The site on the Bll1462 protein poses a mixed chemical problem: nonpolar side chains, which shed water readily, share the surface with acidic ones, which are costly to bury without a polar partner. The binder that has to accommodate both is a nanobody. Every structure and outcome here is computed, and none has been confirmed by experiment.

Target: MIKRILPYEGLLHEVVEHGGVLYIGGIVAEDTSLDMSGQANDVLGQLSRLLKTLGSDLANVLQVTIFVTNLGEKAAFNAAWKAHFAEAHLPARAVVGVADLGSGVKLEMTAIAARPTSS

Starting nanobody: EVQLVESGGGVVQPGGSLRLSCAASGFYFDLYAMEWVRQAPGKGPEWVSSIARFGGKTLYADSVKGRFTISRDNSKNTLYLQMNSLRPEDTALYYCARGKTSRVITTEISFDYSSQGTLVTVSS

Structure prediction before any mutation:
Amino acid sequence: MIKRILPYEGLLHEVVEHGGVLYIGGIVAEDTSLDMSGQANDVLGQLSRLLKTLGSDLANVLQVTIFVTNLGEKAAFNAAWKAHFAEAHLPARAVVGVADLGSGVKLEMTAIAARPTSS
Amino acid sequence: EVQLVESGGGVVQPGGSLRLSCAASGFYFDLYAMEWVRQAPGKGPEWVSSIARFGGKTLYADSVKGRFTISRDNSKNTLYLQMNSLRPEDTALYYCARGKTSRVITTEISFDYSSQGTLVTVSS
């Protein structure tokens, strides 16, 4: 059974679940006036809270793709990244530079996570 | 079924305070942006305030900025509006609403589900 969670503007669902796997659409900071460090901490915190609400957590993240508008700020992103992920739980990851993400957005992050069958 | 139930309305003198509450059920409350909207007698609805799903950003109409505070407690599935320094022009039916866009909040009315409303009357 495919579950579709959090419909957005008739264009997508923020999360799709199938076979115990959560496919998470792009997350951007709630406050895009923040610098890279601020937006990265916001986005990673959102991922953590979203996963917990859906019966998962950061330890169950399998794959993450991060789009950034300025690769020169990757060190600031990596610092926030290390603050949120335990080394033993680091997922597969790519950081990709893009031209633009709109309206002050410095990064957008997608993720795939397992959902444990028991709490 | 999405349900939004508000409480805390009533009659108060100018300069007084009220706290509105909005209890949510039937959806993942902590994953939706929320807003307060009011409708004064004989007027169209007016956006009052919005809050991001994780509380990282709040927005206020100029008419209430500095006097009203929106907040949420995701552990209790409850949205709040603290209204201080109330004025007669704040008299309206107040209702809470679930935002159409779970990620982004706006300064315009943008919801897919709302409560029935609670009356706030500010009069001397």

Numbering runs sequentially along each chain and follows no antibody scheme. At the start, binder residues 28 and 30–32 cover a patch formed by target Ile5, Leu6, Leu50, Thr53 and Leu54. Binder Arg53 pairs with target Glu14, its loop neighbors meet target Glu30, and binder residues 101–103 reach target Tyr8, Glu9 and Glu14. Each variant is compared with the parent sequence, meaning the best design so far.

## Variant 1

R53L/F54L/T101A seems to hurt predicted binding severely. In the parent sequence, Arg53 forms a salt bridge with target Glu14, Phe54 lies against target Glu30, Gln46 and Arg49, and Thr101 touches target Tyr8 and Glu9. The edits remove a charge, an aromatic ring and a hydroxyl together. The variant cannot be placed reliably on the target, so its contacts are unknown.

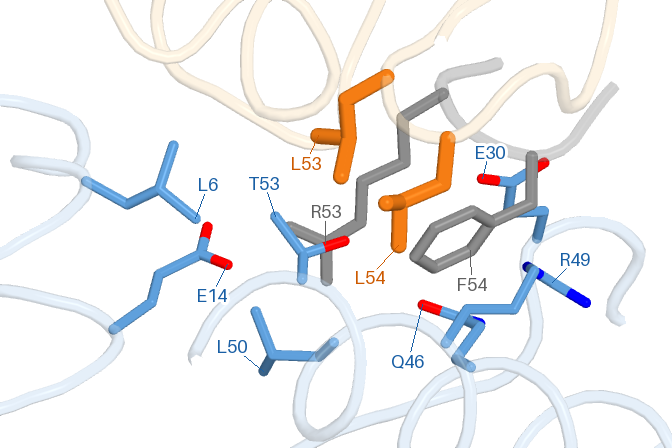
R53L and F54L near target Glu14, Glu30, Gln46 and Arg49, with old side chains gray, new ones orange and target residues blue. Only one of the repeated predictions is pictured each time, with dashes for its possible hydrogen bonds; the text follows the consensus of the predictions, so the two can differ.

## Variant 2

The T58S/T101D variant's predicted grip on the target is looser than before. Binder Thr58 has no lasting contact to lose, whereas Thr101 sits against target Tyr8 and Glu9. An aspartate there could repel Glu9, although the variant's position is too uncertain to confirm this.

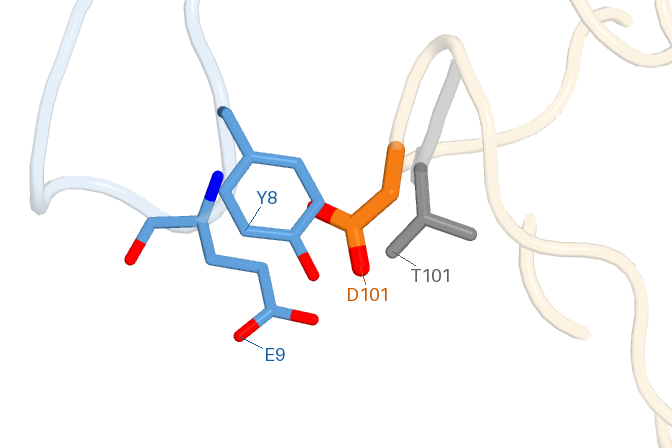
T101D beside target Tyr8 and Glu9, with the variant laid onto the parent's pose.

## Variant 3

With D30N/R103M, the binder is predicted to bind more strongly than the parent sequence. Asn30 keeps the hydrogen bond to target Thr53 while shedding a negative charge. Met103 gives up arginine's hydrogen bond to the backbone of target Gly26, stays against Glu14 and adds contact with Tyr8. A flexible, nonpolar chain may suit that ring, though either edit could supply the gain. Both are carried forward.

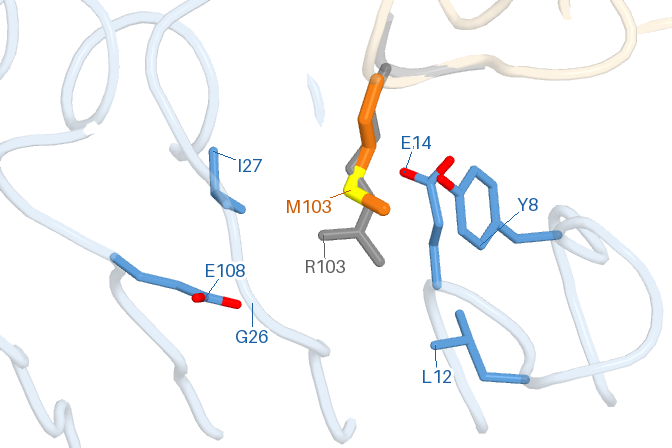
R103M among target Tyr8, Glu14 and Gly26.

## Variant 4

Against the parent sequence, F54A/T101F loses heavily on predicted affinity. No dependable arrangement of the complex emerges. Alanine presumably cannot fill the space Phe54 occupies beside target Glu30, Gln46 and Arg49, while phenylalanine may be too bulky where Thr101 meets target Tyr8.

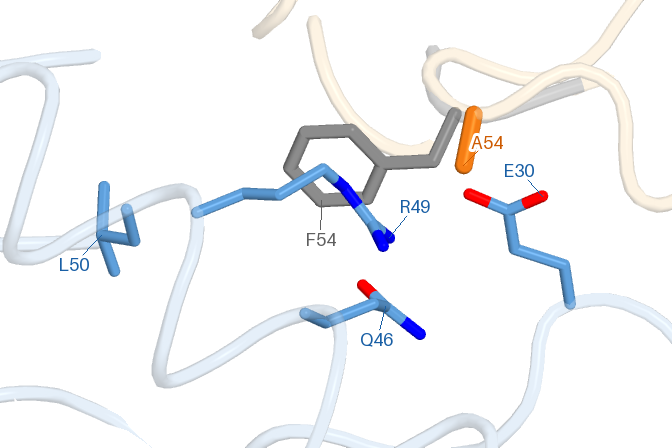
F54A facing target Glu30, Gln46 and Arg49.

## Variant 5

N30Y/R53H/G56Y appears to do great harm to modelled binding, and leaves the new contacts unresolved. The parent's Arg53 reaches target Glu14 and Gln46, which a shorter, mostly neutral histidine would struggle to do. The tyrosines may also crowd two hydrogen bonds, from binder Asn30 to target Thr53 and from the binder's Gly56 backbone to target Glu30.

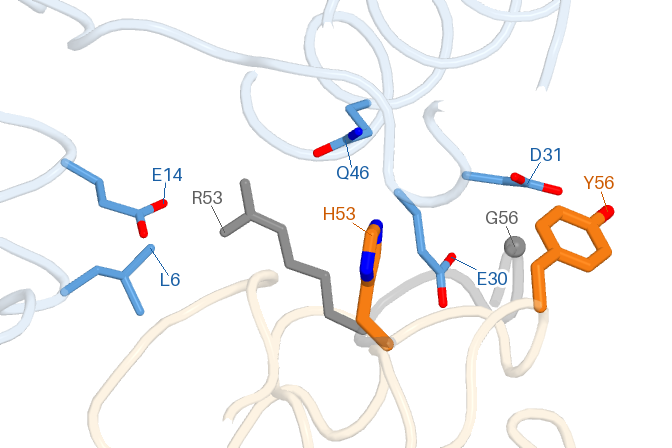
R53H and G56Y with target Glu14, Glu30, Asp31 and Gln46.

## Variant 6

The L31S/K57Y variant's computed hold is far looser than before. The parent's Leu31 nestles among target Leu6, Leu50 and Thr53, and its Lys57 forms a salt bridge with target Asp31. Small, polar serine probably forfeits the nonpolar fit, and tyrosine has no positive charge to offer. How the variant would sit remains unclear.

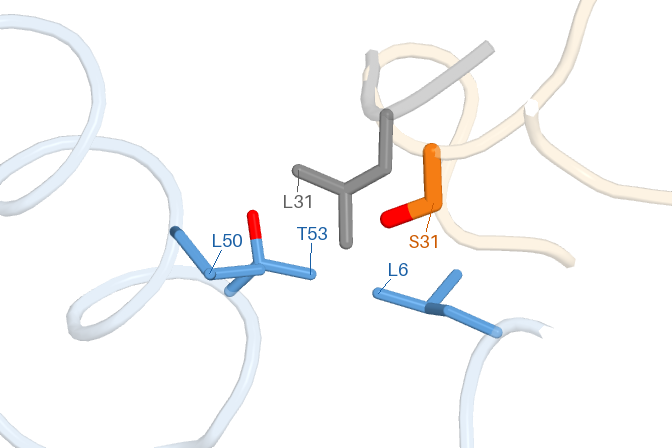
L31S beside target Leu6, Leu50 and Thr53.

## Variant 7

The Y28W/Y32W binder is expected to bind more strongly than the parent sequence. The parent's Tyr28 touches target Thr53 and Leu54, and Trp28 extends this to Ile5. Trp32 rests on target Leu6, as tyrosine does. The larger indole rings plausibly bury more of this nonpolar patch, though their shares cannot be separated. Both join the parent sequence.

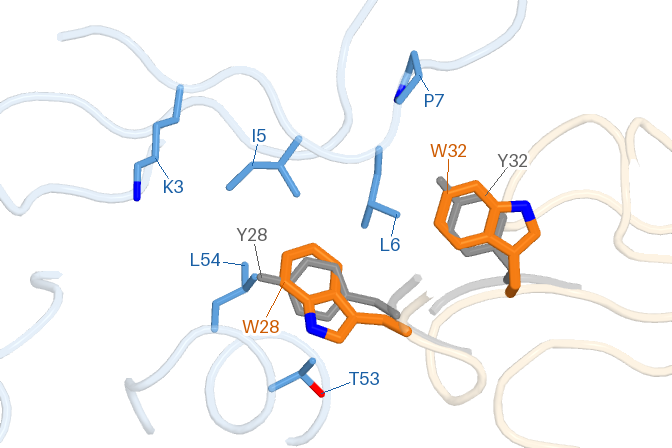
Y28W and Y32W over target Ile5, Leu6, Thr53 and Leu54.

## Variant 8

N30E/T101N roughly ties with the parent sequence on predicted affinity. The binder's new Glu30 still hydrogen-bonds to target Thr53. Asn101 keeps the contacts with target Tyr8 and Glu9 and adds a hydrogen bond to Glu9. That bond may be worth little, or the added negative charge may offset it. The parent sequence stays unchanged.

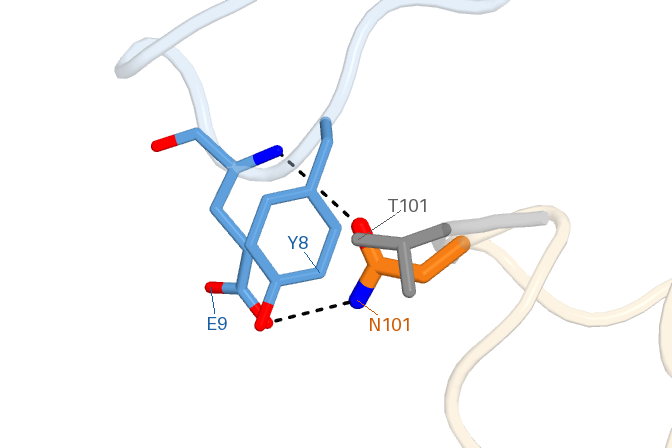
T101N next to target Tyr8 and Glu9.

## Variant 9

T101N/V104G/T107P seems to help predicted binding. Asn101 retains threonine's contacts and adds a hydrogen bond to the backbone of target Glu9. Gly104 loses valine's contact with target Tyr8, and binder position 107 has no persistent contact before or after. Glycine and proline might reshape the loop to suit Asn101, but the contacts alone do not settle the cause. All three edits are kept.

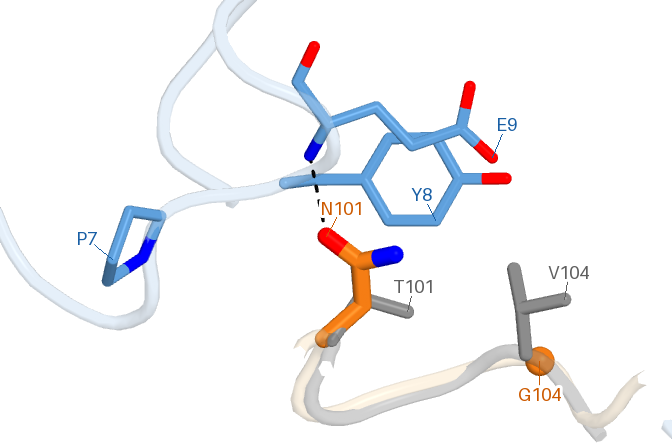
T101N and V104G alongside target Pro7, Tyr8 and Glu9.

## Variant 10

The W28Y/W32Y/M103R variant's modelled grip is much looser than before. With these starting residues restored, binder position 28 loses target Ile5, while position 32 still meets target Leu6. Arg103 touches target Tyr8 and Glu14 and regains the hydrogen bond to the Gly26 backbone. That bond apparently fails to make up for smaller rings, the cost of burying a charge, or both.

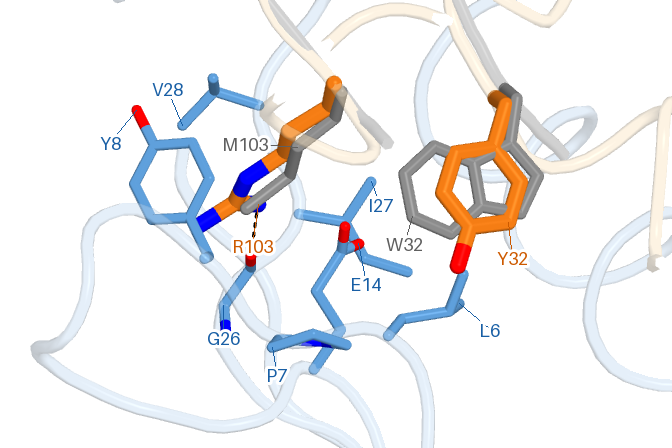
M103R and W32Y near target Leu6, Tyr8, Glu14 and Gly26.

## Variant 11

With W28Y/G55S/N101D, predicted binding is far weaker than the parent's. Tyr28 touches the same target residues as tryptophan this time. Asp101 keeps the backbone hydrogen bond to target Glu9 but brings a like charge close to it, suggesting repulsion. Ser55 hydrogen-bonds to target Glu30 in place of glycine's backbone, while binder Ala52 and Phe54 lose their hold on that glutamate. Added contacts from binder Asn30 to target Thr53 and binder Trp32 to target Pro7 do not appear to compensate.

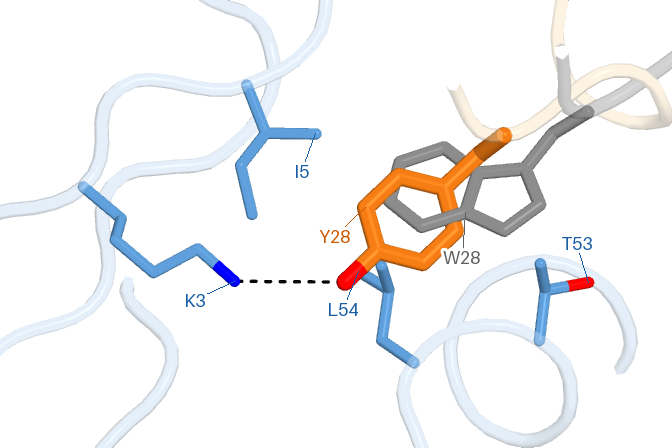
W28Y by target Ile5, Thr53 and Leu54.

## Variant 12

Against the parent sequence, R53N/F54L loses by a wide margin on computed affinity, with no trustworthy binding geometry. Asparagine cannot reproduce the salt bridge from binder Arg53 to target Glu14. Leucine stays nonpolar but lacks the flat ring that lies along target Glu30, Gln46 and Arg49. Either loss could be responsible.

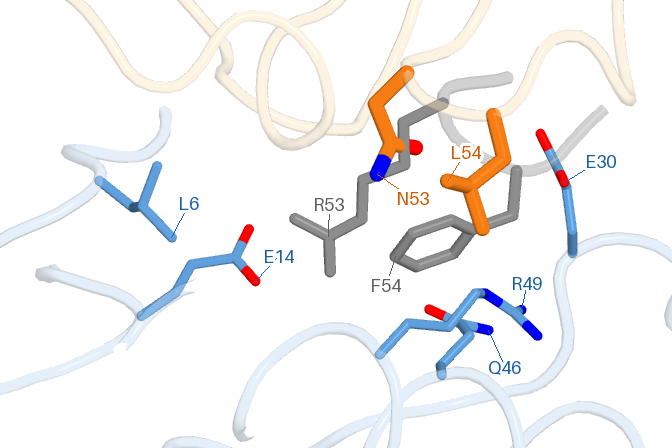
R53N and F54L among target Glu14, Glu30, Gln46 and Arg49.

## Variant 13

W28S/R53N looks very damaging to predicted binding. Binder Phe54 is intact here, yet the variant still finds no convincing placement. Likely causes are the missing charge partner for target Glu14 and serine's inability to cover target Ile5, Thr53 and Leu54 as Trp28 does.

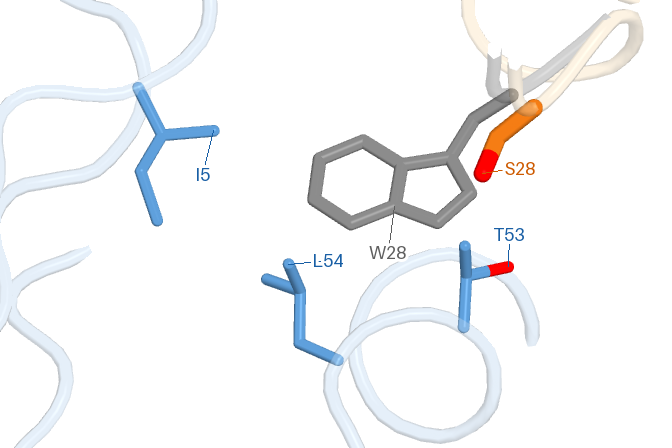
W28S opposite target Ile5, Thr53 and Leu54.

## Variant 14

The A52R/M103R variant's expected hold on the target is far looser than before. Both arginines form salt bridges where the parent has only packing, Arg52 with target Glu30 and Arg103 with target Glu14. Binder Trp32 and Ser102 also gain contacts with target Pro7. However, binder Phe54 loses its backbone hydrogen bond to target Glu30 and its packing against Glu30 and Gln46. The long side chains may disturb a fit worth more than the new charge pairs.

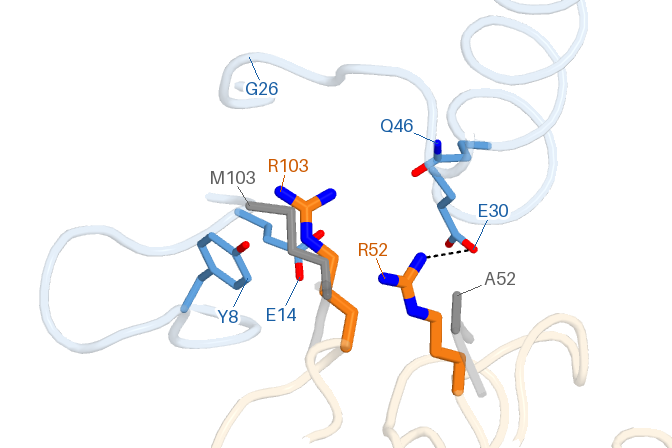
A52R and M103R with target Tyr8, Glu14, Glu30 and Gln46.

## Variant 15

The F54Y/G56Y binder is predicted to bind much more weakly than the parent sequence, and its contacts cannot be assigned. In the parent, both positions hydrogen-bond to target Glu30 through their backbones. Glycine may permit a turn that tyrosine strains, or the extra hydroxyl at position 54 may fit poorly near target Gln46 and Arg49.

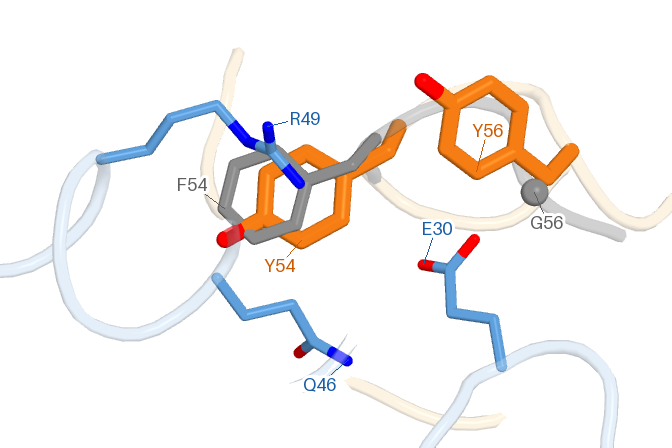
F54Y and G56Y around target Glu30, Gln46 and Arg49.

## What the predictions favor

The best design overall is variant 9, which differs from the start by Y28W/D30N/Y32W/T101N/R103M/V104G/T107P. Its predicted binding is far better than the starting nanobody's, and its interface is modelled with moderate confidence.

Final nanobody: EVQLVESGGGVVQPGGSLRLSCAASGFWFNLWAMEWVRQAPGKGPEWVSSIARFGGKTLYADSVKGRFTISRDNSKNTLYLQMNSLRPEDTALYYCARGKNSMGITPEISFDYSSQGTLVTVSS

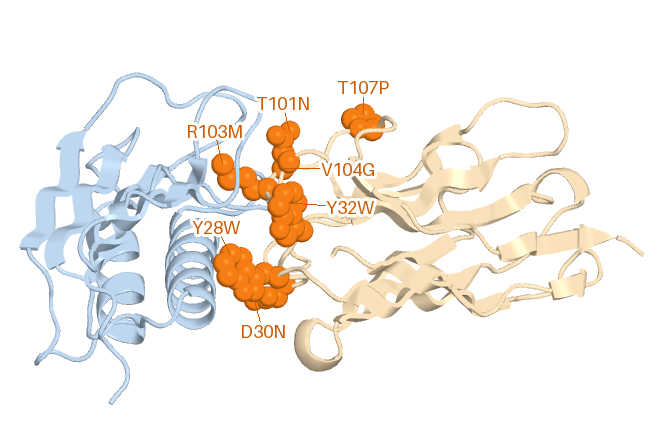
The whole final complex, with the target pale blue, the binder pale orange and side chains that differ from the start as orange spheres.

Every variant combines edits, so preferences at single positions are inferences. Over the target's nonpolar patch, the predictions favor large hydrophobic side chains: binder Trp28, Leu31 and Trp32, with Asn30 hydrogen-bonding to target Thr53. Near target Tyr8, Glu9 and Glu14, they favor neutral binder residues, with Asn101 and Ser102 supplying hydrogen bonds and Met103 supplying packing.

They also favor keeping binder Arg53 as the charge partner of target Glu14, and binder Phe54 against target Gln46 and Arg49. Small binder residues at 52, 55 and 56 appear to let that loop hold target Glu30 through its backbone.

The changes to avoid, judging by the variants predicted to bind worse, are replacing binder Arg53 or Phe54, shrinking positions 28 or 31, enlarging 52, 55 or 56, and placing aspartate at 101. Despite the site's acidity, added arginines at 52 and 103 are disfavored even when both form salt bridges.